# Mutating a nanobody against a CN hydrolase domain protein

The target is a CN hydrolase domain-containing protein from a Mesorhizobium species, possibly just one domain of it.

Target sequence: MPNVDGRLRRRKIVEIAPWRATCIQMRSELAMPARNPLEAWEIINRNVKRAVDLIEHACNSPQPPRLVVLPEFAFQGPPHKDDIATWLSKACDTIPGRITEPLQKIAQKRGIYVAGNLFESDPRWPGRFFNSCFLVAPNG

Starting nanobody: EVQLVESGGGLVQAGGSLRLSCAASGSTVSTSQVGWYRQAPGKQRVVVASIFSRGRPLYSNSVKGRFTISRDNAKNTVYLQMNSLKPEDTAVYYCWLLDTDIKDYWGQGTQVTVSS

Structure prediction before any mutation:
């Protein structure tokens, strides 16, 4: 970097070793058509199981990743026709929560980062939900 | 390794009550999602009630207000109190547990028969 007297100030360059990221492609079941939270969470649980299985498979490859990225709508699907109150009660989760707990577990087991998104409820903000991104570190 | 042992099923008159119990071993009820499913003759197995490690119990519309799921974490046991039973509640009732690895486990089922 240049300094104030016009001479360039050399900043320390930290080399980062190459690392692999894997983007997961998965077909998720949609939670929107579910009639109640019980049915929605059967669907969400299956989607989480599928995601964990695909992450495990990616990590078993000859060149395992350091980062796995899950697709948008991987767990719940889009809310589409549901109003805010319905989606909140039916499919939204906290972070950390029921969806991220298994992701934290596999991230720790495999020493990887897991990135994803989900529709988040937060008790501090009743009556609304968020389309949230998360990153799970390998320490859980 | 994980075992779910149901009890409390039987024959009961319409309007009566039964309490199902499910003793779990090899897994921890308090950290799991637990629930009850039922399968009526010729029908698919469907969820009746569920409770997460955190949060309120959830019920299907057909049983809400009549059935109560609960758990005793010290005894590692799940219960289903079934009141105001109807002939359409006749089914094999299965205890279900989803552990923290998203592995599910099933009991062998207990028959509930509600006569009119």
């Amino acid at each position: 970097m240049p300094n104030v007297d016009g001479r360039l100030r050399r900043r320390k360059i930290v080399e980062i070793a190459p690392w692999r990221a894997t983007c997961i492609q998965m077909r998720s079941e949609l939670a929107m058509p579910a009639r109640n939270p019980l049915e929605a969470w059967e669907i969400i649980n299956r989607n989480v199981k599928r995601a964990v299985d695909l992450i495990e498979h990616a990590c078993n490859s000859p060149q395992p990743p350091r980062l796995v990225v899950l697709p948008e709508f991987a767990f719940q699907g889009p809310p589409h026709k549901d109003d805010i109150a319905t989606w909140l009660s039916k499919a939204c989760d906290t972070i950390p929560g029921r969806i991220t707990e298994p992701l934290q577990k596999i991230a720790q087991k495999r020493g990887i980062y897991v990135a994803g998104n989900l529709f988040e409820s937060d008790p501090r903000w009743p009556g609304r939900f968020f389309n949230s991104c998360f990153l799970v570190a390998p320490n859980g | 390794e994980v075992q779910l042992v149901e009890s409390g099923g039987g024959l009961v008159q319409a309007g009566g009550s039964l309490r199902l119990s499910c003793a779990a071993s090899g897994s921890t009820v308090s950290t799991s999602q637990v629930g009850w499913y039922r399968q009526a003759p010729g029908k698919q197995r469907v969820v009746v009630a569920s409770i997460f490690s955190r949060g309120r119990p959830l019920y299907s519309n057909s049983v809400k207000g009549r059935f109560t799921i609960s758990r005793d974490n010290a005894k590692n046991t799940v219960y289903l109190q079934m009141n105001s039973l109807k002939p359409e509640d006749t089914a094999v009732y299965y205890c279900w547990l989803l552990d923290t690895d998203i592995k599910d486990y099933w009991g062998q089922g207990t028959q509930v028969t509600v006569s009119s």

The site is mainly helical, spanning target residues Pro37 to Val52 and Arg98 to Lys105, with adjoining loops. All structures and binding outcomes here are computer predictions, not measurements.

Residues are numbered sequentially along each chain, without an antibody numbering scheme. Each design was built on the running best, initially the starting nanobody, which had no reliably placed binding pose.

## 1. Q33W

Binder Gln33, in CDR1, had no dependable contacts when it became a bulky tryptophan. The design ranked lower. Its pose remained uncertain, leaving no structural explanation.

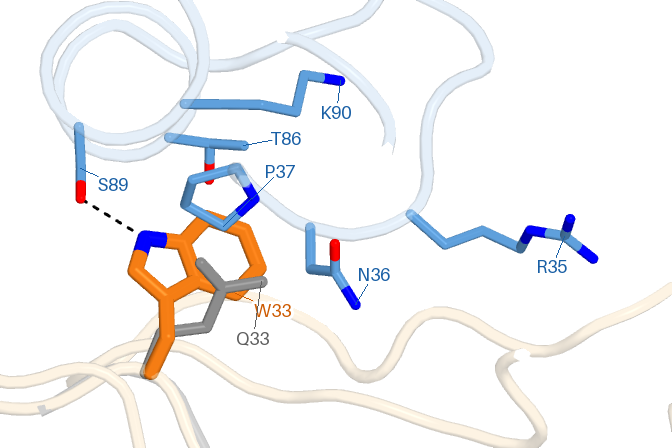
Q33W near target Arg35, Asn36, Pro37 and Lys90, with the old binder overlaid on the new pose (old side chain gray, new orange, target residues blue). Dashes in these pictures mark polar contacts in a single prediction; a bond that most other predictions lack is treated as absent in the text.

## 2. L58N + Y59H

Two CDR2 neighbors without known partners, Leu58 and Tyr59, became more polar. Computed binding went down. No clear pose emerged, and neither mutation could be blamed individually.

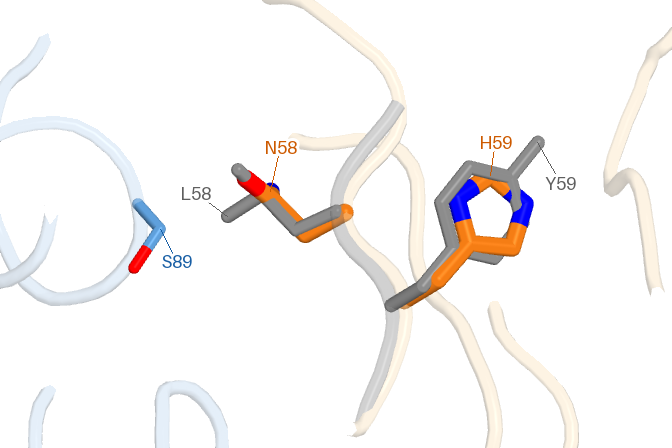
L58N + Y59H with target Ser89, the old binder overlaid on the new pose.

## 3. T100Y

In CDR3, Thr100, also without established contacts, was enlarged to tyrosine. The calculation disfavored this, and the nanobody's placement stayed unresolved.

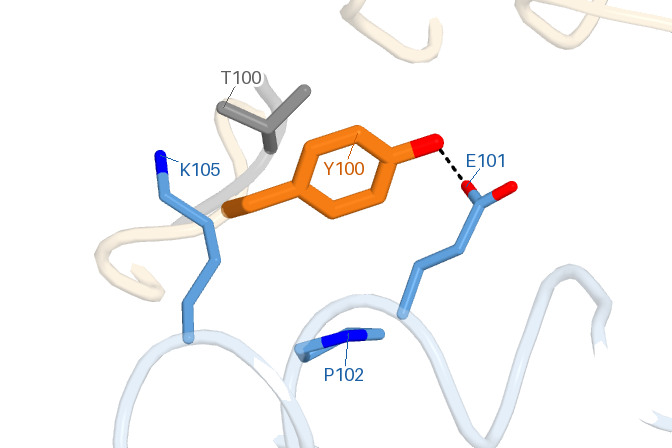
T100Y with target Glu101, Pro102 and Lys105.

## 4. Y59W

Binder Tyr59, still unplaced, was exchanged for a larger aromatic residue. The predicted effect was negative, with no trustworthy contacts to show why.

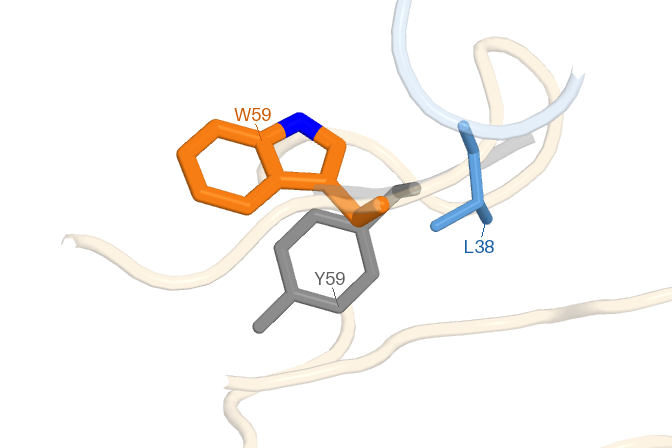
Y59W with target Leu38.

## 5. I102S

CDR3's Ile102, whose partners were unknown, became a small, polar serine. This brought a predicted loss. Removing hydrophobic surface may have mattered, though the pose was too uncertain to tell.

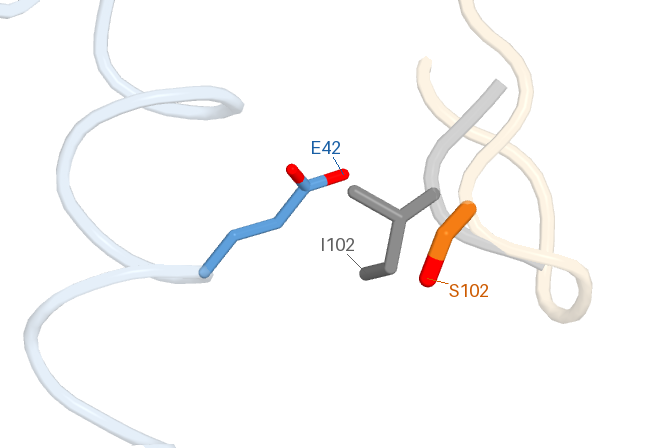
I102S with target Glu42, the old binder overlaid on the new pose.

## 6. Q33S + I102Y

Binder Gln33 was shortened and Ile102 made aromatic, neither having defined contacts. The pair ranked lower. The pose was again unreliable, and their effects could not be separated.

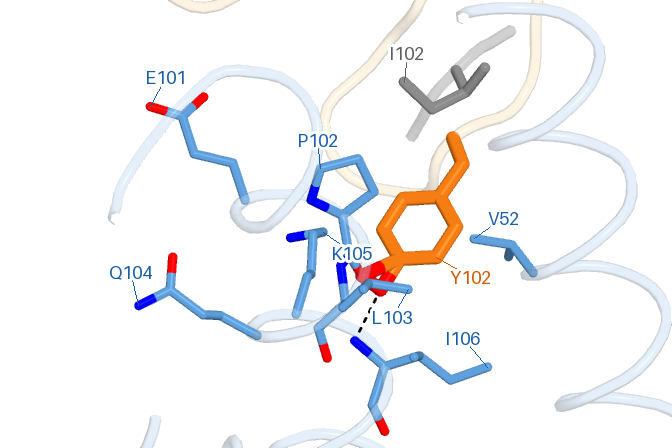
I102Y with target Val52, Glu101, Pro102 and Lys105 among the residues drawn.

## 7. S50W + L98T

Ser50 in CDR2 grew to tryptophan while Leu98 in CDR3 shrank to threonine; neither had an established partner. The combination was disfavored by the calculation and yielded no convincing pose.

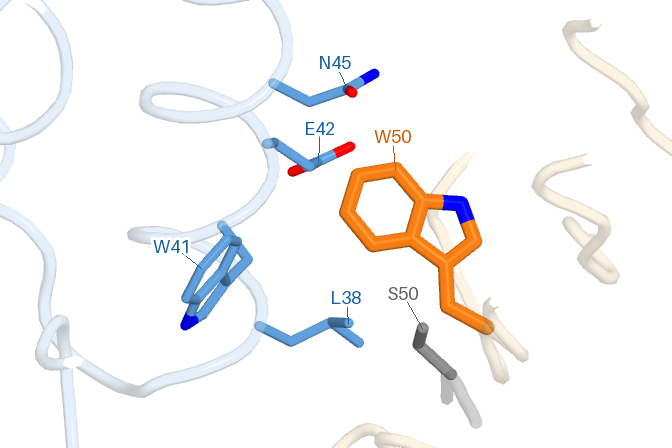
S50W with target Leu38, Trp41, Glu42 and Asn45.

## 8. I102L

Binder Ile102, still unplaced, was replaced by its isomer leucine. Computed binding was essentially unchanged, and the pose stayed uncertain. Alongside design 5, this suggested a preference for aliphatic side chains here. The starting nanobody remained the running best.

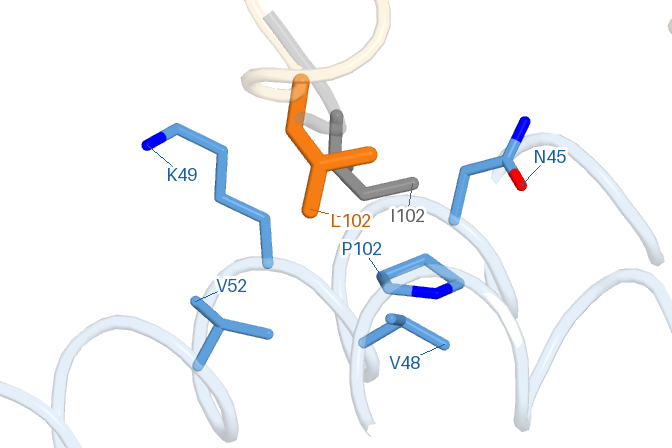
I102L with target Asn45, Val48, Lys49, Val52 and Pro102.

## 9. R56E

This mutation reversed the charge of CDR2's Arg56, which had no identifiable partner. The design ranked higher and became the running best.

A pose now emerged, with binder Leu58 against target Pro37 and Leu38, and binder Ile102 against target Val48, Lys49 and Pro102. The new Glu56 made no consistent target contact, so any benefit was presumably indirect, perhaps through overall charge or loop shape.

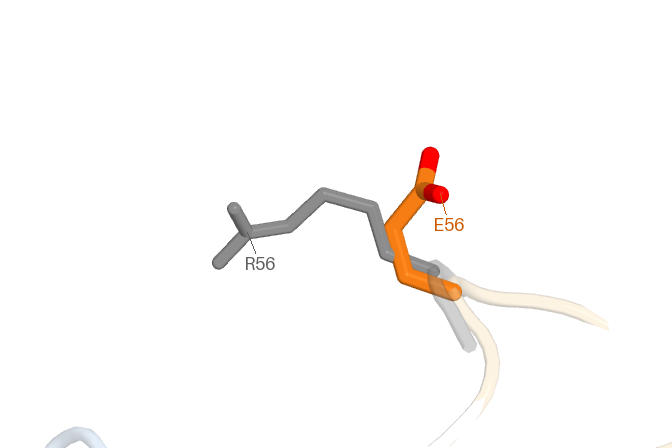
R56E, with no target residue close enough to be drawn.

## 10. L58N

Binder Leu58, resting on target Pro37 and Leu38, became asparagine. Computed binding fell sharply.

The pose became uncertain again. Asparagine is close to leucine in size but polar, so the likely cause was lost hydrophobic contact, which may also have contributed in design 2.

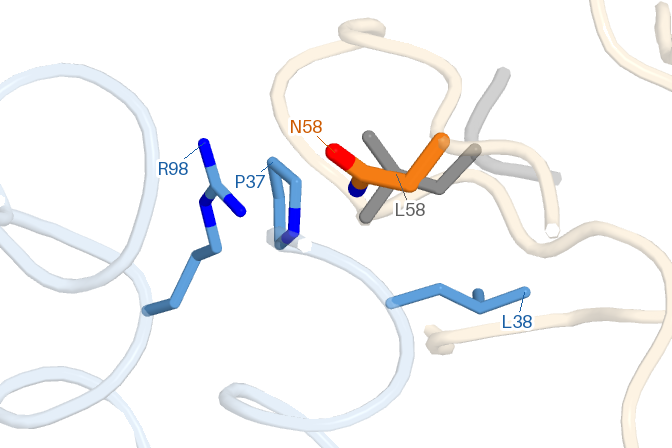
L58N with target Pro37, Leu38 and Arg98.

## 11. S50Y + I102V

Binder Ser50 only grazed target Leu38, while binder Ile102 lay against target Val48, Lys49 and Pro102. Replacing them with tyrosine and valine gave a predicted gain, and both mutations entered the running best.

Binder Tyr50 covered target Leu38, Trp41 and Glu42. Binder Val102 kept isoleucine's partners and added target Val52. Elsewhere, binder Leu58 reached target Trp41, while binder Ser53 and Arg54 formed a hydrogen bond and a salt bridge, respectively, with target Glu101. The whole interface seemed to sit more snugly, but neither mutation could take sole credit.

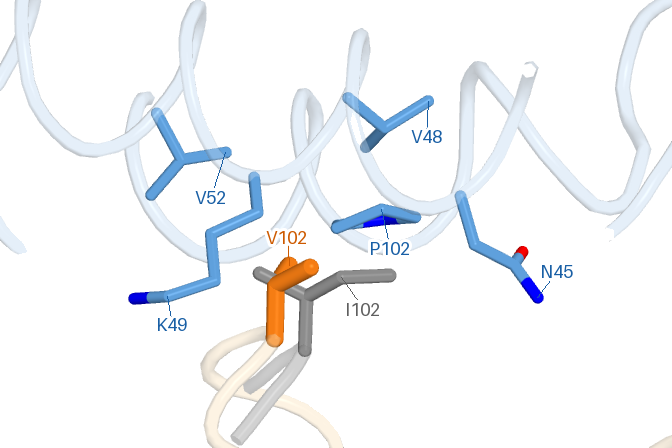
I102V with target Asn45, Val48, Lys49, Val52 and Pro102.

## 12. Y50V

Binder Tyr50, spanning target Leu38, Trp41 and Glu42, was reduced to valine. The ranking barely moved, and tyrosine stayed in the running best.

Binder Val50 retained only target Leu38, and binder Val102 lost target Val48 and Val52. The aromatic ring therefore appeared dispensable: more contacts did not necessarily mean stronger predicted binding.

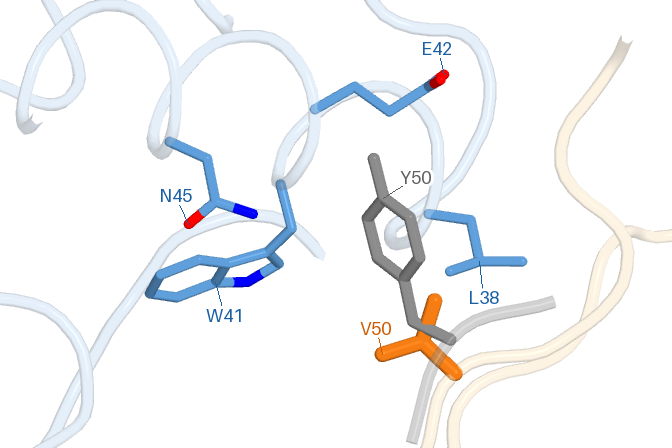
Y50V with target Leu38, Trp41, Glu42 and Asn45.

## 13. F52L + L58G

In CDR2, Phe52 touched target Trp41 and Arg98, and Leu58 touched target Pro37, Leu38 and Trp41. Changing them to leucine and glycine produced a large predicted loss.

The nanobody adopted a different pose, with its Leu52 against target Gly97, Arg98 and Glu101 and its Gly58 lacking a stable partner. Both positions had let go of target Trp41. Design 10 made the missing Leu58 a plausible cause, but F52L may have contributed too.

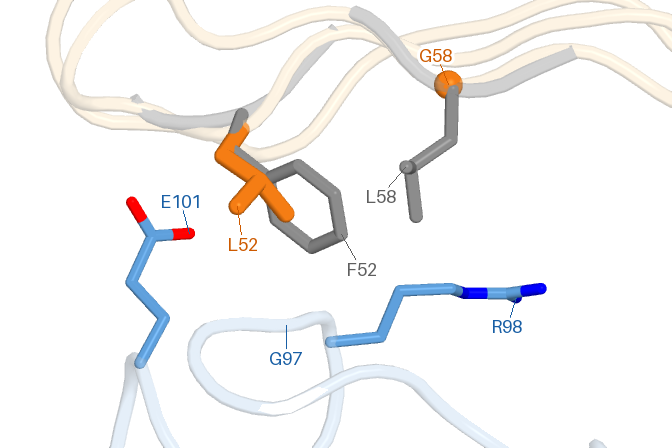
F52L + L58G with target Gly97, Arg98 and Glu101, the old binder overlaid on the new pose.

## 14. W96L

Trp96, at the base of CDR3, merely brushed target Asn45 before being changed to leucine. The design ranked far lower.

No reliable pose remained. So light a contact hardly explained this; the tryptophan may instead have supported the nanobody's own binding loops.

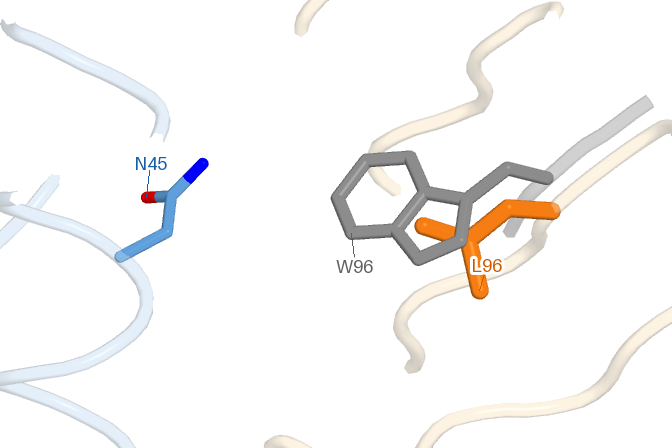
W96L with target Asn45.

## 15. S53Y

CDR2's Ser53, hydrogen-bonded to target Glu101, became tyrosine. The calculation disfavored the change.

Binder Tyr53 still hydrogen-bonded to that glutamate and also leaned against it, so the contacts did not explain the loss. Possibly the ring crowded the loop or shielded the carboxylate from water.

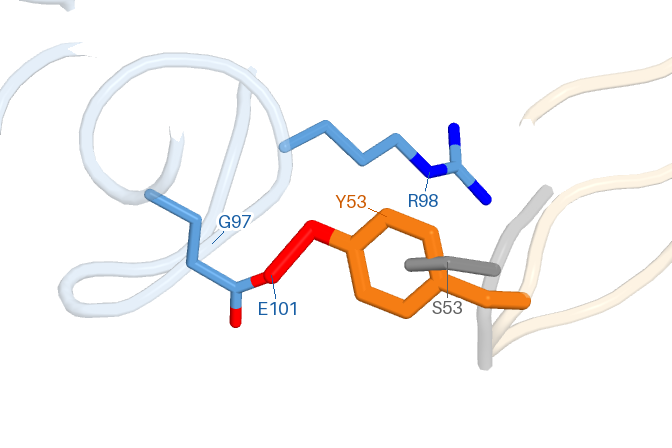
S53Y with target Gly97, Arg98 and Glu101.

## 16. S32W

CDR1's Ser32, which had no persistent target contact, became tryptophan. Computed binding went up, making this the running best.

Binder Trp32 lay against target Asn45, Val48, Arg98, Glu101 and Pro102, and hydrogen-bonded to the backbone of Arg98. Its large ring probably filled unused space between the helical stretches. Binder Asn61 also gained contact with target Asn36. The predicted gain came despite losing the hydrogen bond from binder Tyr37 to target Glu42, the salt bridge from binder Arg54 to target Glu101, and binder Val102's contact with target Val48.

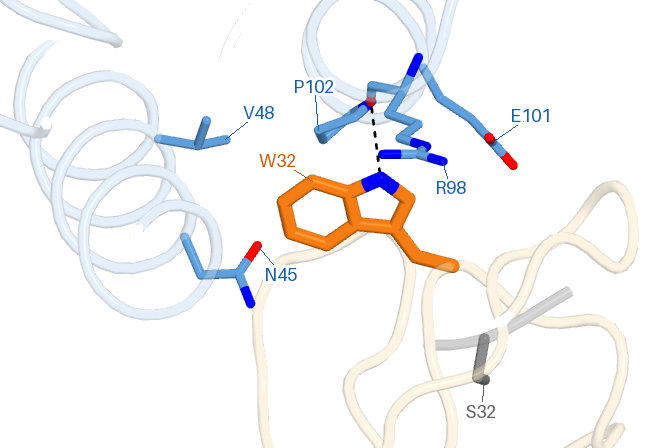
S32W with target Asn45, Val48, Arg98, Glu101 and Pro102.

## What this target wants

The best design overall carried S32W + S50Y + R56E + I102V. It ranked far above the start, with a moderately confident predicted interface.

Final nanobody: EVQLVESGGGLVQAGGSLRLSCAASGSTVSTWQVGWYRQAPGKQRVVVAYIFSRGEPLYSNSVKGRFTISRDNAKNTVYLQMNSLKPEDTAVYYCWLLDTDVKDYWGQGTQVTVSS

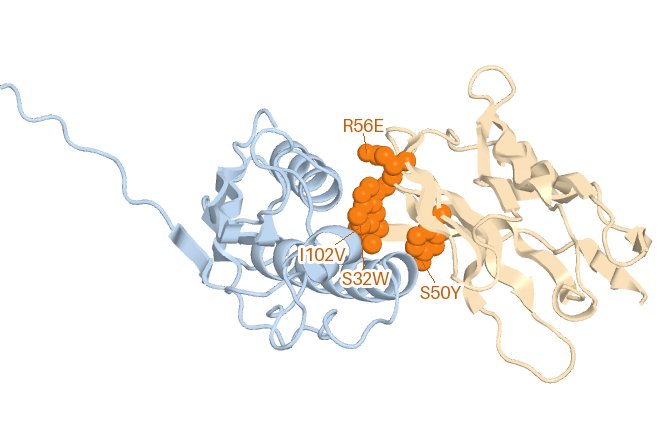
The final complex, target pale blue and binder pale orange, with side chains that differ from the start as orange spheres.

The predictions favor hydrophobic contact across the site: binder Trp32 bridging the helical stretches, Leu58 on target Pro37, Leu38 and Trp41, and an aliphatic residue at binder position 102, near target Lys49, Val52 and Pro102. Binder position 50 accepted tyrosine or valine against target Leu38. Binder Phe52, against target Trp41 and Arg98, was never tested alone.

Polar contacts completed the modelled interface. Binder Gln33, Ser53 and Thr100 hydrogen-bonded to target Asn45, Glu101 and Lys105, respectively, and binder Asp101 formed a salt bridge with that lysine. Despite little or no direct contact, binder Trp96 was favored over leucine, and Glu56 over arginine.

The calculations argue against removing the hydrophobic side chain at binder position 58 or enlarging Ser53 to tyrosine. More tentatively, since those poses were uncertain, they also disfavor serine at binder position 102, tryptophan at 33 or 59, and tyrosine at 100.